The target was a bacterial MutT/NUDIX family protein.

Target sequence: MNKEVRVGVASVILREGLILLGERIGSHGAHTWATPGGHLELGESIEECAKRETFEETGLVVDSMKKLGFTNDIFEKENKHYVTLFVLASCTDGEPQVSEPDKCKQWKWCKLDDLPHPLFLPLTNLLQENPNLSEVT

Starting nanobody, numbered sequentially along its chain: EVKLVESGGGLVQPGGSLRLSCAASGFTIDDYFMGWYRQTPGKQRDLVADIDDDGDTYYGDSVKGRFTISRDNTKNTVYLQMNSLKPEDTAVYYCAAVDSDDYDERYWGQGTQVTVSS

In silico complex, binder last:
């Protein structure tokens, strides 16, 4: 049993005005829609984590990270607590693949004014604080 | 020591039924997110159904209305009732368990073959 606060890194990837979201399965927030992301590991920079998790989950290579903010996400039902660091990342080329099919059902490029629901809690919290997905000033 | 064992697979005619069981040993499933996945040769493993520790269920579109997942925590077992079976349901079916408190703990069974054929 894990009773610690975990740190996650989530990559907001925009392409032609669309955001990349995946349908989560098999873990906390199952059957909600989230950006690529995962746990920040010991000794890993935020940029390294964003690149690693995005590649592992989608096969996409990202760069050009900008800070979008952070959220304090308490999953009361699942008894989980994350601080999630959100970055805006540029995608070089390619289409996302479901590289971890036990954790993600599909990837979609979604319109920001017509997002799929329900959203993963950290993404909901981000959009309440930074609805335009702008680098914070 | 920690194991999930699937059983109940086999050969069945189209329109038939099978009941899969997933018995857990070495841990109790009470606080686990449980699921059934299936895989055909050359394809990725697909989610069939899952059930959380509160009993809330989810089904893949191709099986909704025909399959029912359930859990019996007193028997430490998860079931998949498969009705109205079709040839496209032919696959190896895997049980998975994920600790609701620690998502690094994921356990898989070895799978049980289901074949739907005349």

All structures and shifts in binding were computed, and none was checked by experiment.

## Mutant 1

F33->N/D102->W/R106->Y changed the binder's CDR1 and CDR3. F33 had rested against target G26 and A30, and binder D102 had formed a salt bridge with target R6. R106 had paired with target D102 and hydrogen-bonded to the target's G26 backbone.

With the starting design as the baseline, these replacements sharply lowered predicted affinity. No reliable pose emerged, possibly because aromatic rings could not stand in for the charge pairs.

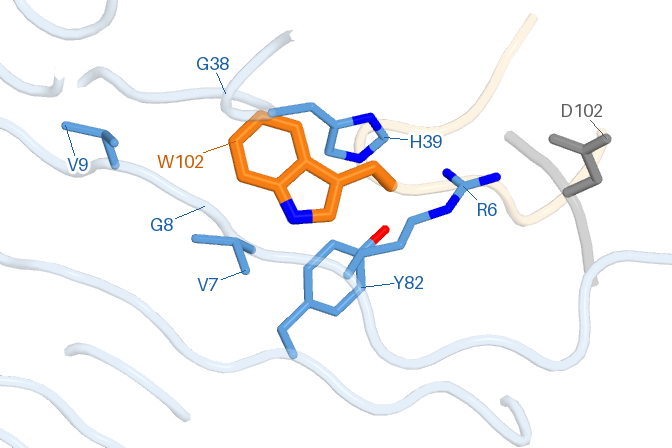
D102->W overlaid on the earlier pose near target R6, H39 and Y82, with the old side chain gray, the new one orange and target residues blue. Each close-up shows one of several predicted models, with close polar atoms joined by dashes; the description keeps to bonds found in a majority of the models.

## Mutant 2

In D52->N/D56->N/D104->P, the CDR2 aspartates had formed salt bridges with target K77, while D104 had grazed target R6 and H39.

The modelled grip was far looser than before, and the binder's placement was uncertain. Removing the charges around target K77 may have been responsible, though proline could also have distorted CDR3.

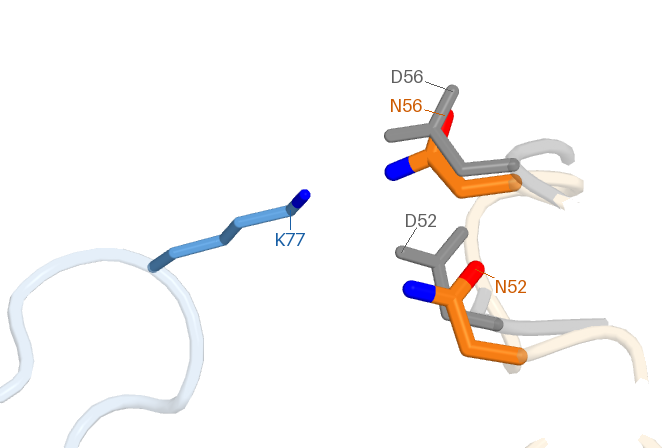
D52->N and D56->N beside target K77.

## Mutant 3

D53->I replaced a CDR2 aspartate that had no lasting target contact.

In the prediction, the binder became neither appreciably tighter nor looser, and the starting sequence remained the working design. I53 only brushed target K77, suggesting a peripheral position. Binder Y58 lost its hydrogen bond to target E23 at no evident cost.

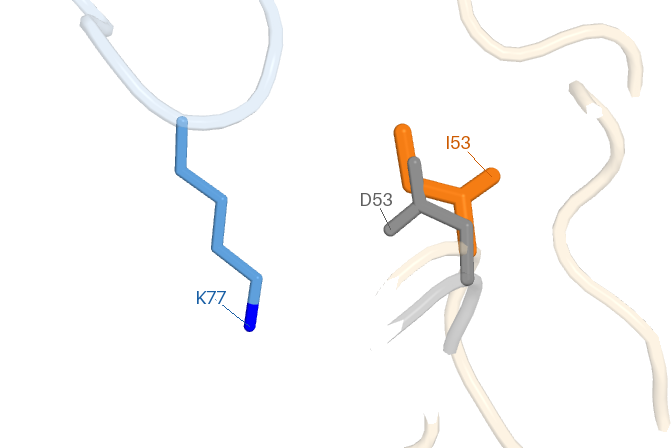
D53->I near target K77.

## Mutant 4

Before D54->Y/Y58->N/D101->W, D54 had grazed target K77 and the D101 backbone had hydrogen-bonded to target K80. Y58 had lain against target H31, hydrogen-bonding to target E23 and K105.

The combination pushed computed binding steeply downward. Without a dependable pose, the lost tyrosine contacts could not be separated from possible crowding by the new rings.

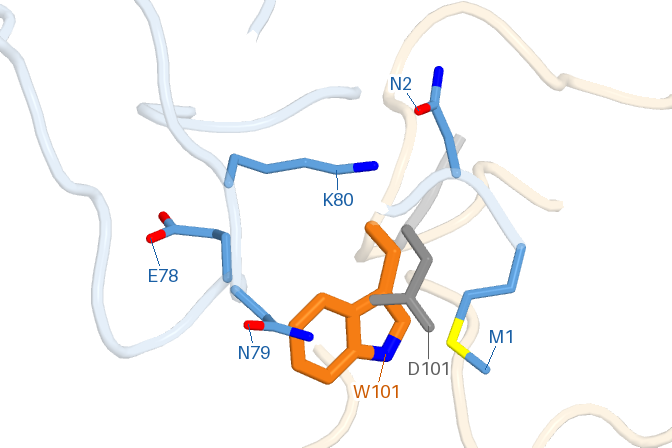
D101->W overlaid on the earlier pose near target M1, N2 and K80.

## Mutant 5

Y58->G/Y103->E removed the CDR2 tyrosine that met target E23, H31 and K105, and a CDR3 tyrosine lying against target S27, H28 and K80.

The change helped predicted binding, and this mutant became the working design. E103 kept the packing and added hydrogen bonds to the side chain and backbone of target H28. G58 hardly reached target H31, but binder D50 gained a hydrogen bond to the target's G26 backbone, and binder D61 a salt bridge with target K105. A carboxylate plausibly suited the histidine and lysine around position 103, while glycine may have let the neighbouring strand settle closer. Neither replacement was tested alone.

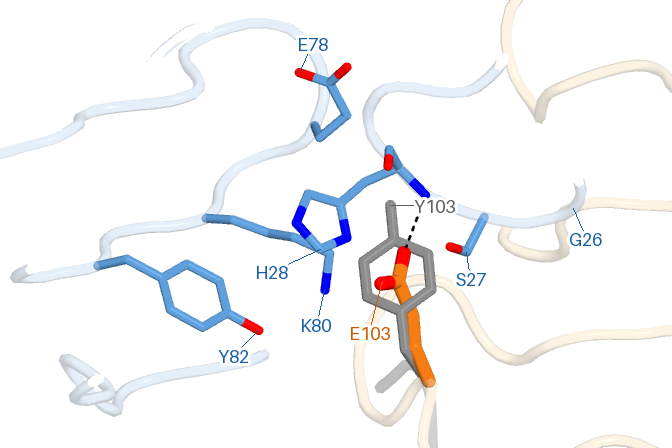
Y103->E among target S27, H28 and K80.

## Mutant 6

D50->S/D56->M altered CDR2, where D50 had hydrogen-bonded to target H31 and the G26 backbone, and D56 had paired with target K77.

Against the working design, the pair greatly lowered expected affinity and left no trustworthy pose. Serine was perhaps too short to keep the hydrogen bonds, and methionine offered the lysine no countercharge.

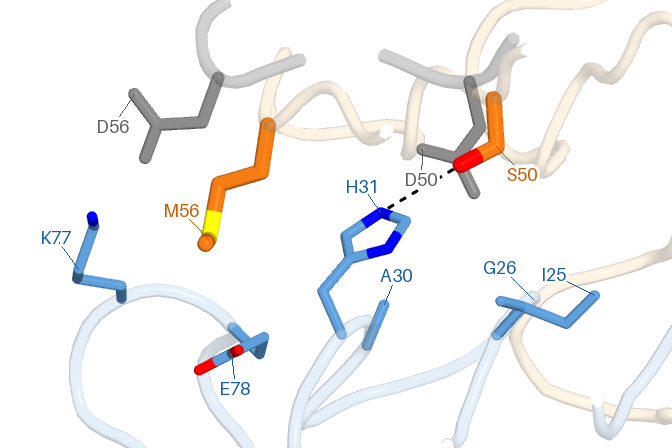
D50->S and D56->M with target G26, H31 and K77.

## Mutant 7

In S100->R/R106->F, the S100 backbone had hydrogen-bonded to target K80, and R106 had formed a salt bridge with target D102.

This mutant's predicted grip was much looser, with no convincing placement. Phenylalanine could not pair with the aspartate, and the new arginine may have been repelled by target K80.

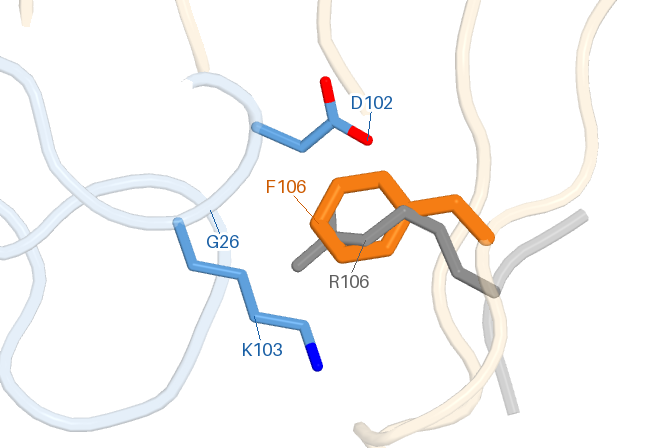
R106->F near target G26, D102 and K103.

## Mutant 8

F33->Y added a hydroxyl to the CDR1 ring that lay against target G26, S27 and A30.

It was predicted to make a tighter binder than the working design and was carried forward. Y33 rested on target S27. Binder R106 gained a hydrogen bond to the target's D102 backbone and met target K103 despite their like charges, while binder D50 lost its bond to target G26. The hydroxyl may have suited this polar loop, but it formed no hydrogen bond that would explain the gain.

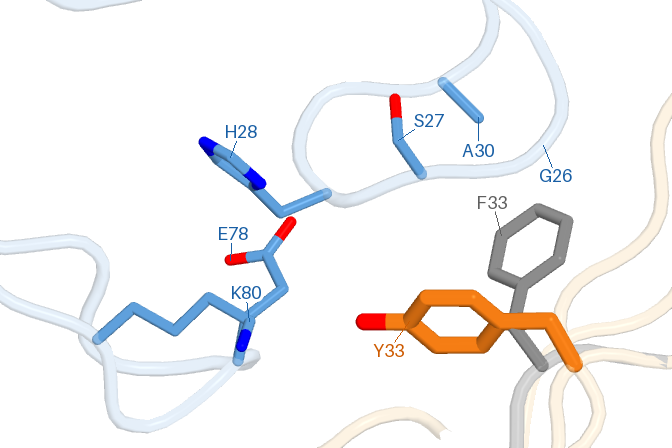
F33->Y beside target G26, S27, H28 and A30.

## Mutant 9

S100->R/R106->P replaced the serine whose backbone bonded to target K80 and the arginine that engaged target G26, D102 and K103.

Together they pushed modelled binding far downward. R100 kept the backbone bond, whereas P106 scarcely reached target D102. That pointed toward the lost arginine contacts or a proline-distorted loop, without clearing R100.

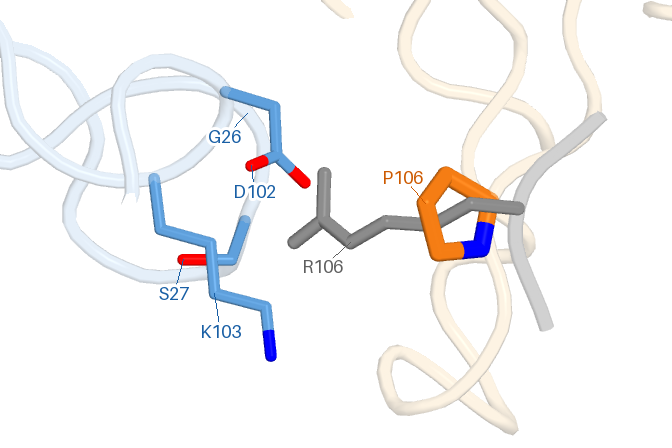
R106->P near target G26, D102 and K103.

## Mutant 10

V98->T replaced a binder CDR3 valine that had only skimmed target G26.

The change hurt predicted binding badly. T98 skimmed the same glycine, and binder R106 no longer lay close to the like charge of target K103, so the contacts did not explain the loss. Valine may have supported the loop through hydrophobic packing that a hydroxyl disturbed.

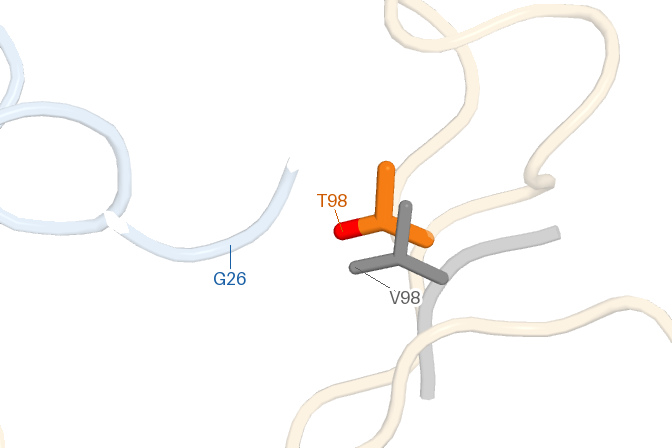
V98->T beside target G26.

## Mutant 11

Before Y33->L/D104->Y/R106->T, Y33 had rested on target S27, D104 had paired with target K103, and R106 had contacted target G26, D102 and K103.

Relative to the working design, the set lowered computed affinity severely, and the pose was unresolved. Losing the CDR3 salt bridges along with the CDR1 ring was a plausible cause.

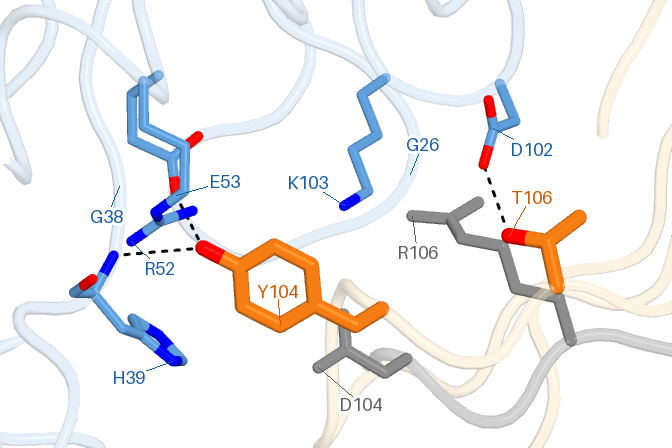
R106->T and D104->Y with target G26, H39, D102 and K103.

## Mutant 12

D101->Y replaced a CDR3 aspartate that by then lay against target M1.

The expected grip was looser than before. Y101 made only glancing contact with target K3 and K80, suggesting that a small acidic side chain suited these lysines better than a neutral ring.

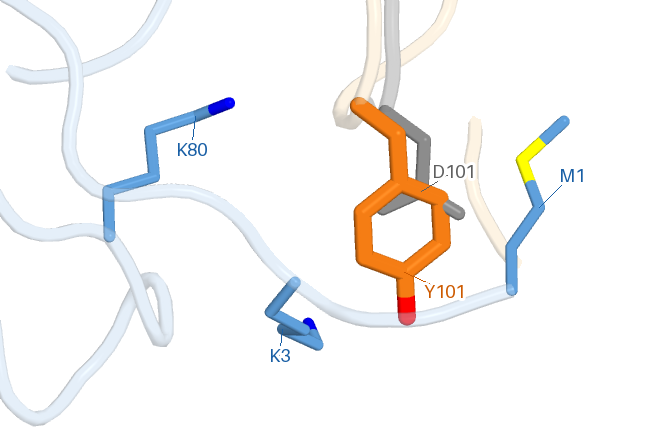
D101->Y near target M1, K3 and K80.

## Mutant 13

In D53->I/S100->A/E105->Y, neither acidic residue had touched the target consistently, and S100 had bonded to target K80 through its backbone.

The trio made a tighter binder in the prediction and became the working design. A100 kept the backbone bond, while I53 and Y105 formed no persistent contacts. Binder Y33 and D50 both settled against target G26, with D50 regaining its hydrogen bond there, though binder R106 lost its bonds to the target backbone. The benefit was probably indirect, perhaps through loop shape. D53->I alone had been neutral earlier, hinting at the CDR3 replacements without isolating either.

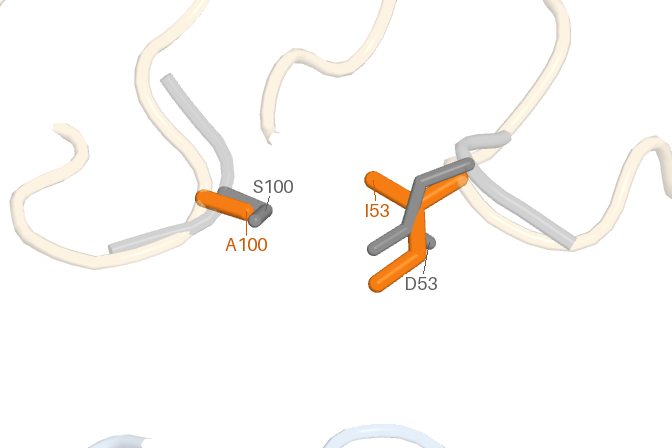
S100->A and D53->I, with no target residue near enough to be drawn.

## Mutant 14

G58->Y/E103->Y/R106->F restored the original tyrosines and replaced the arginine paired with target D102. G58 had grazed target H31, while E103 had hydrogen-bonded to target H28 and formed a salt bridge with target K80.

Basically, this pushed predicted binding far downward, and no credible pose was found. The tyrosines had been tolerated at the start, so giving up E103 and R106 together may have removed too much charge pairing.

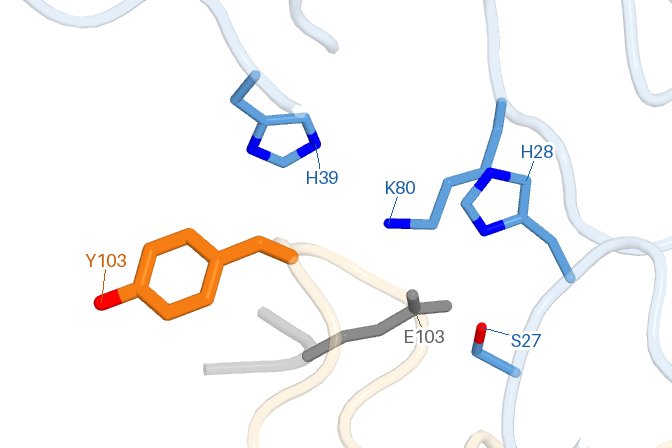
E103->Y near target S27, H28 and K80.

## Mutant 15

Before Y33->F/I53->Y/E103->W, Y33 had covered target G26, S27 and H28, I53 had lacked a regular partner, and E103 had engaged target S27, H28 and K80.

The change hurt modelled binding greatly. Yet F33 kept its packing and added target A30, Y53 reached target H28, K77 and E78, and W103 hydrogen-bonded to target S27 and H28 while spreading over F75, E78, K80 and Y82. These contacts did not explain the decline. Possibly the extra aromatic surface could not repay the loss of the glutamate's charge or the Y33 hydroxyl.

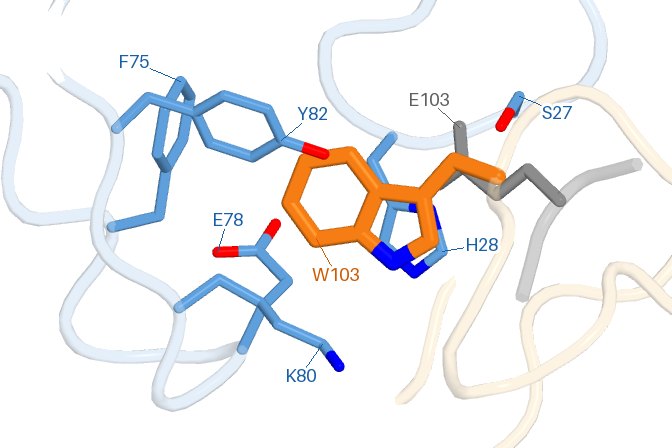
E103->W among target H28, F75, E78, K80 and Y82.

## Mutant 16

V98->Y/E103->Q/R106->H changed CDR3, where binder V98 had skimmed target G26, E103 had held target H28 and K80, and R106 had paired with target D102.

With the working design as the baseline, predicted affinity fell steeply. Y98 lay against target S27 and H28, Q103 shifted to target H39, and H106 hydrogen-bonded to target G26 and D102. The bulky tyrosine may have displaced residue 103, and neutral hydrogen bonds were probably poor substitutes for salt bridges, even though binder D101 now paired with target K80.

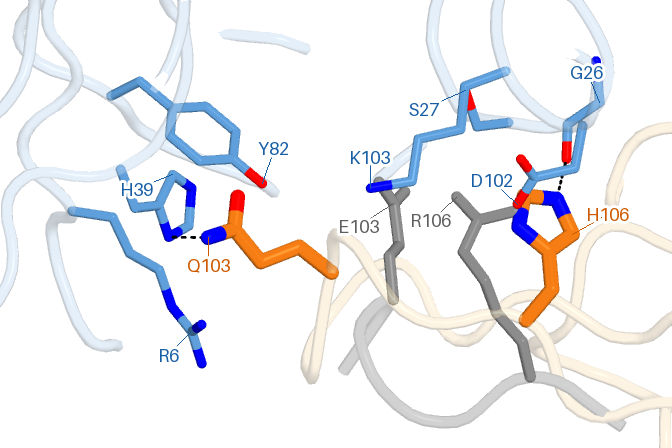
R106->H and E103->Q with target G26, H39, D102 and K103.

## Mutant 17

In D101->L/E103->R, D101 had lightly touched target M1, N2 and K80, and E103 had bonded to target H28 and K80.

The computed grip was far looser, with no well-defined pose. Removing one negative charge and reversing another likely set CDR3 against target K80.

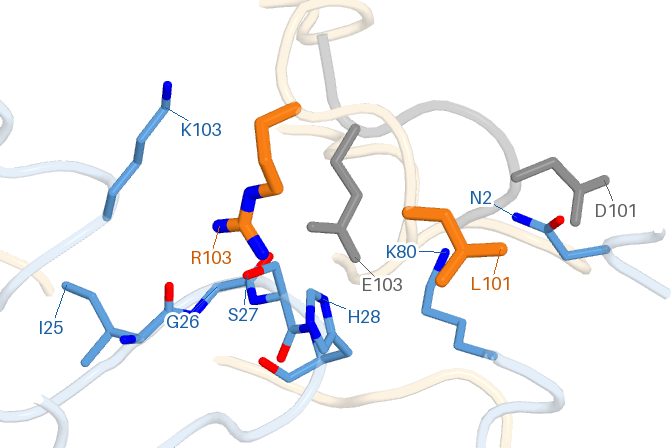
D101->L and E103->R overlaid on the earlier pose near target N2, H28 and K80.

## The resulting design

The best design was mutant 13, which carried F33->Y/D53->I/Y58->G/S100->A/Y103->E/E105->Y and was predicted to bind far better than the start.

Its sequence: EVKLVESGGGLVQPGGSLRLSCAASGFTIDDYYMGWYRQTPGKQRDLVADIDIDGDTGYGDSVKGRFTISRDNTKNTVYLQMNSLKPEDTAVYYCAAVDADDEDYRYWGQGTQVTVSS

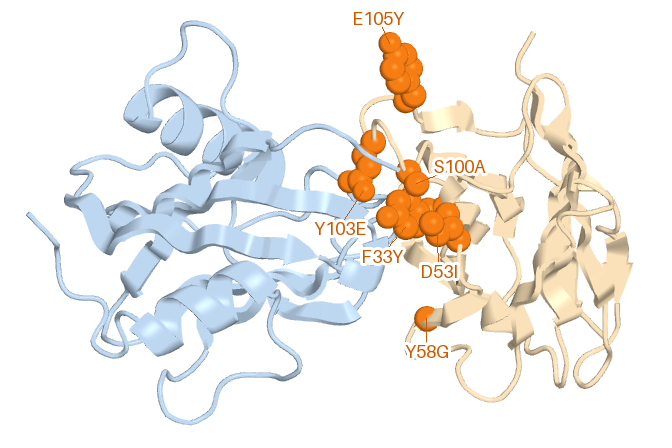
The whole final complex, with the target pale blue, the binder pale orange and side chains that differ from the start as orange spheres.

## What the predictions favored

The predictions favored a binder that gripped the target's I25 to H31 stretch and matched the surrounding charges. On that stretch, they preferred tyrosine at binder position 33, aspartate at 50 and glutamate at 103, the last introduced alongside glycine at 58. Binder acids faced target lysines: D52 and D56 met K77, D61 met K105, and E103 met K80. Binder R106 paired with target D102, which framework Y37 and W108 also contacted. Those framework residues were never varied, nor were binder Q44 and L47, which met target P101 and I25.

Binder position 98 did better with valine than threonine, and 101 with aspartate than tyrosine. Position 100 bonded through its backbone, so alanine sufficed.

The predictions argued against removing the binder's paired charges, placing arginine near target K80, or adding large rings merely to gain contact. Every mutant that replaced binder D50, D52, D56, E103 or R106 fared far worse, although each carried other replacements, so the evidence supported the charge pattern as a whole more firmly than any single member.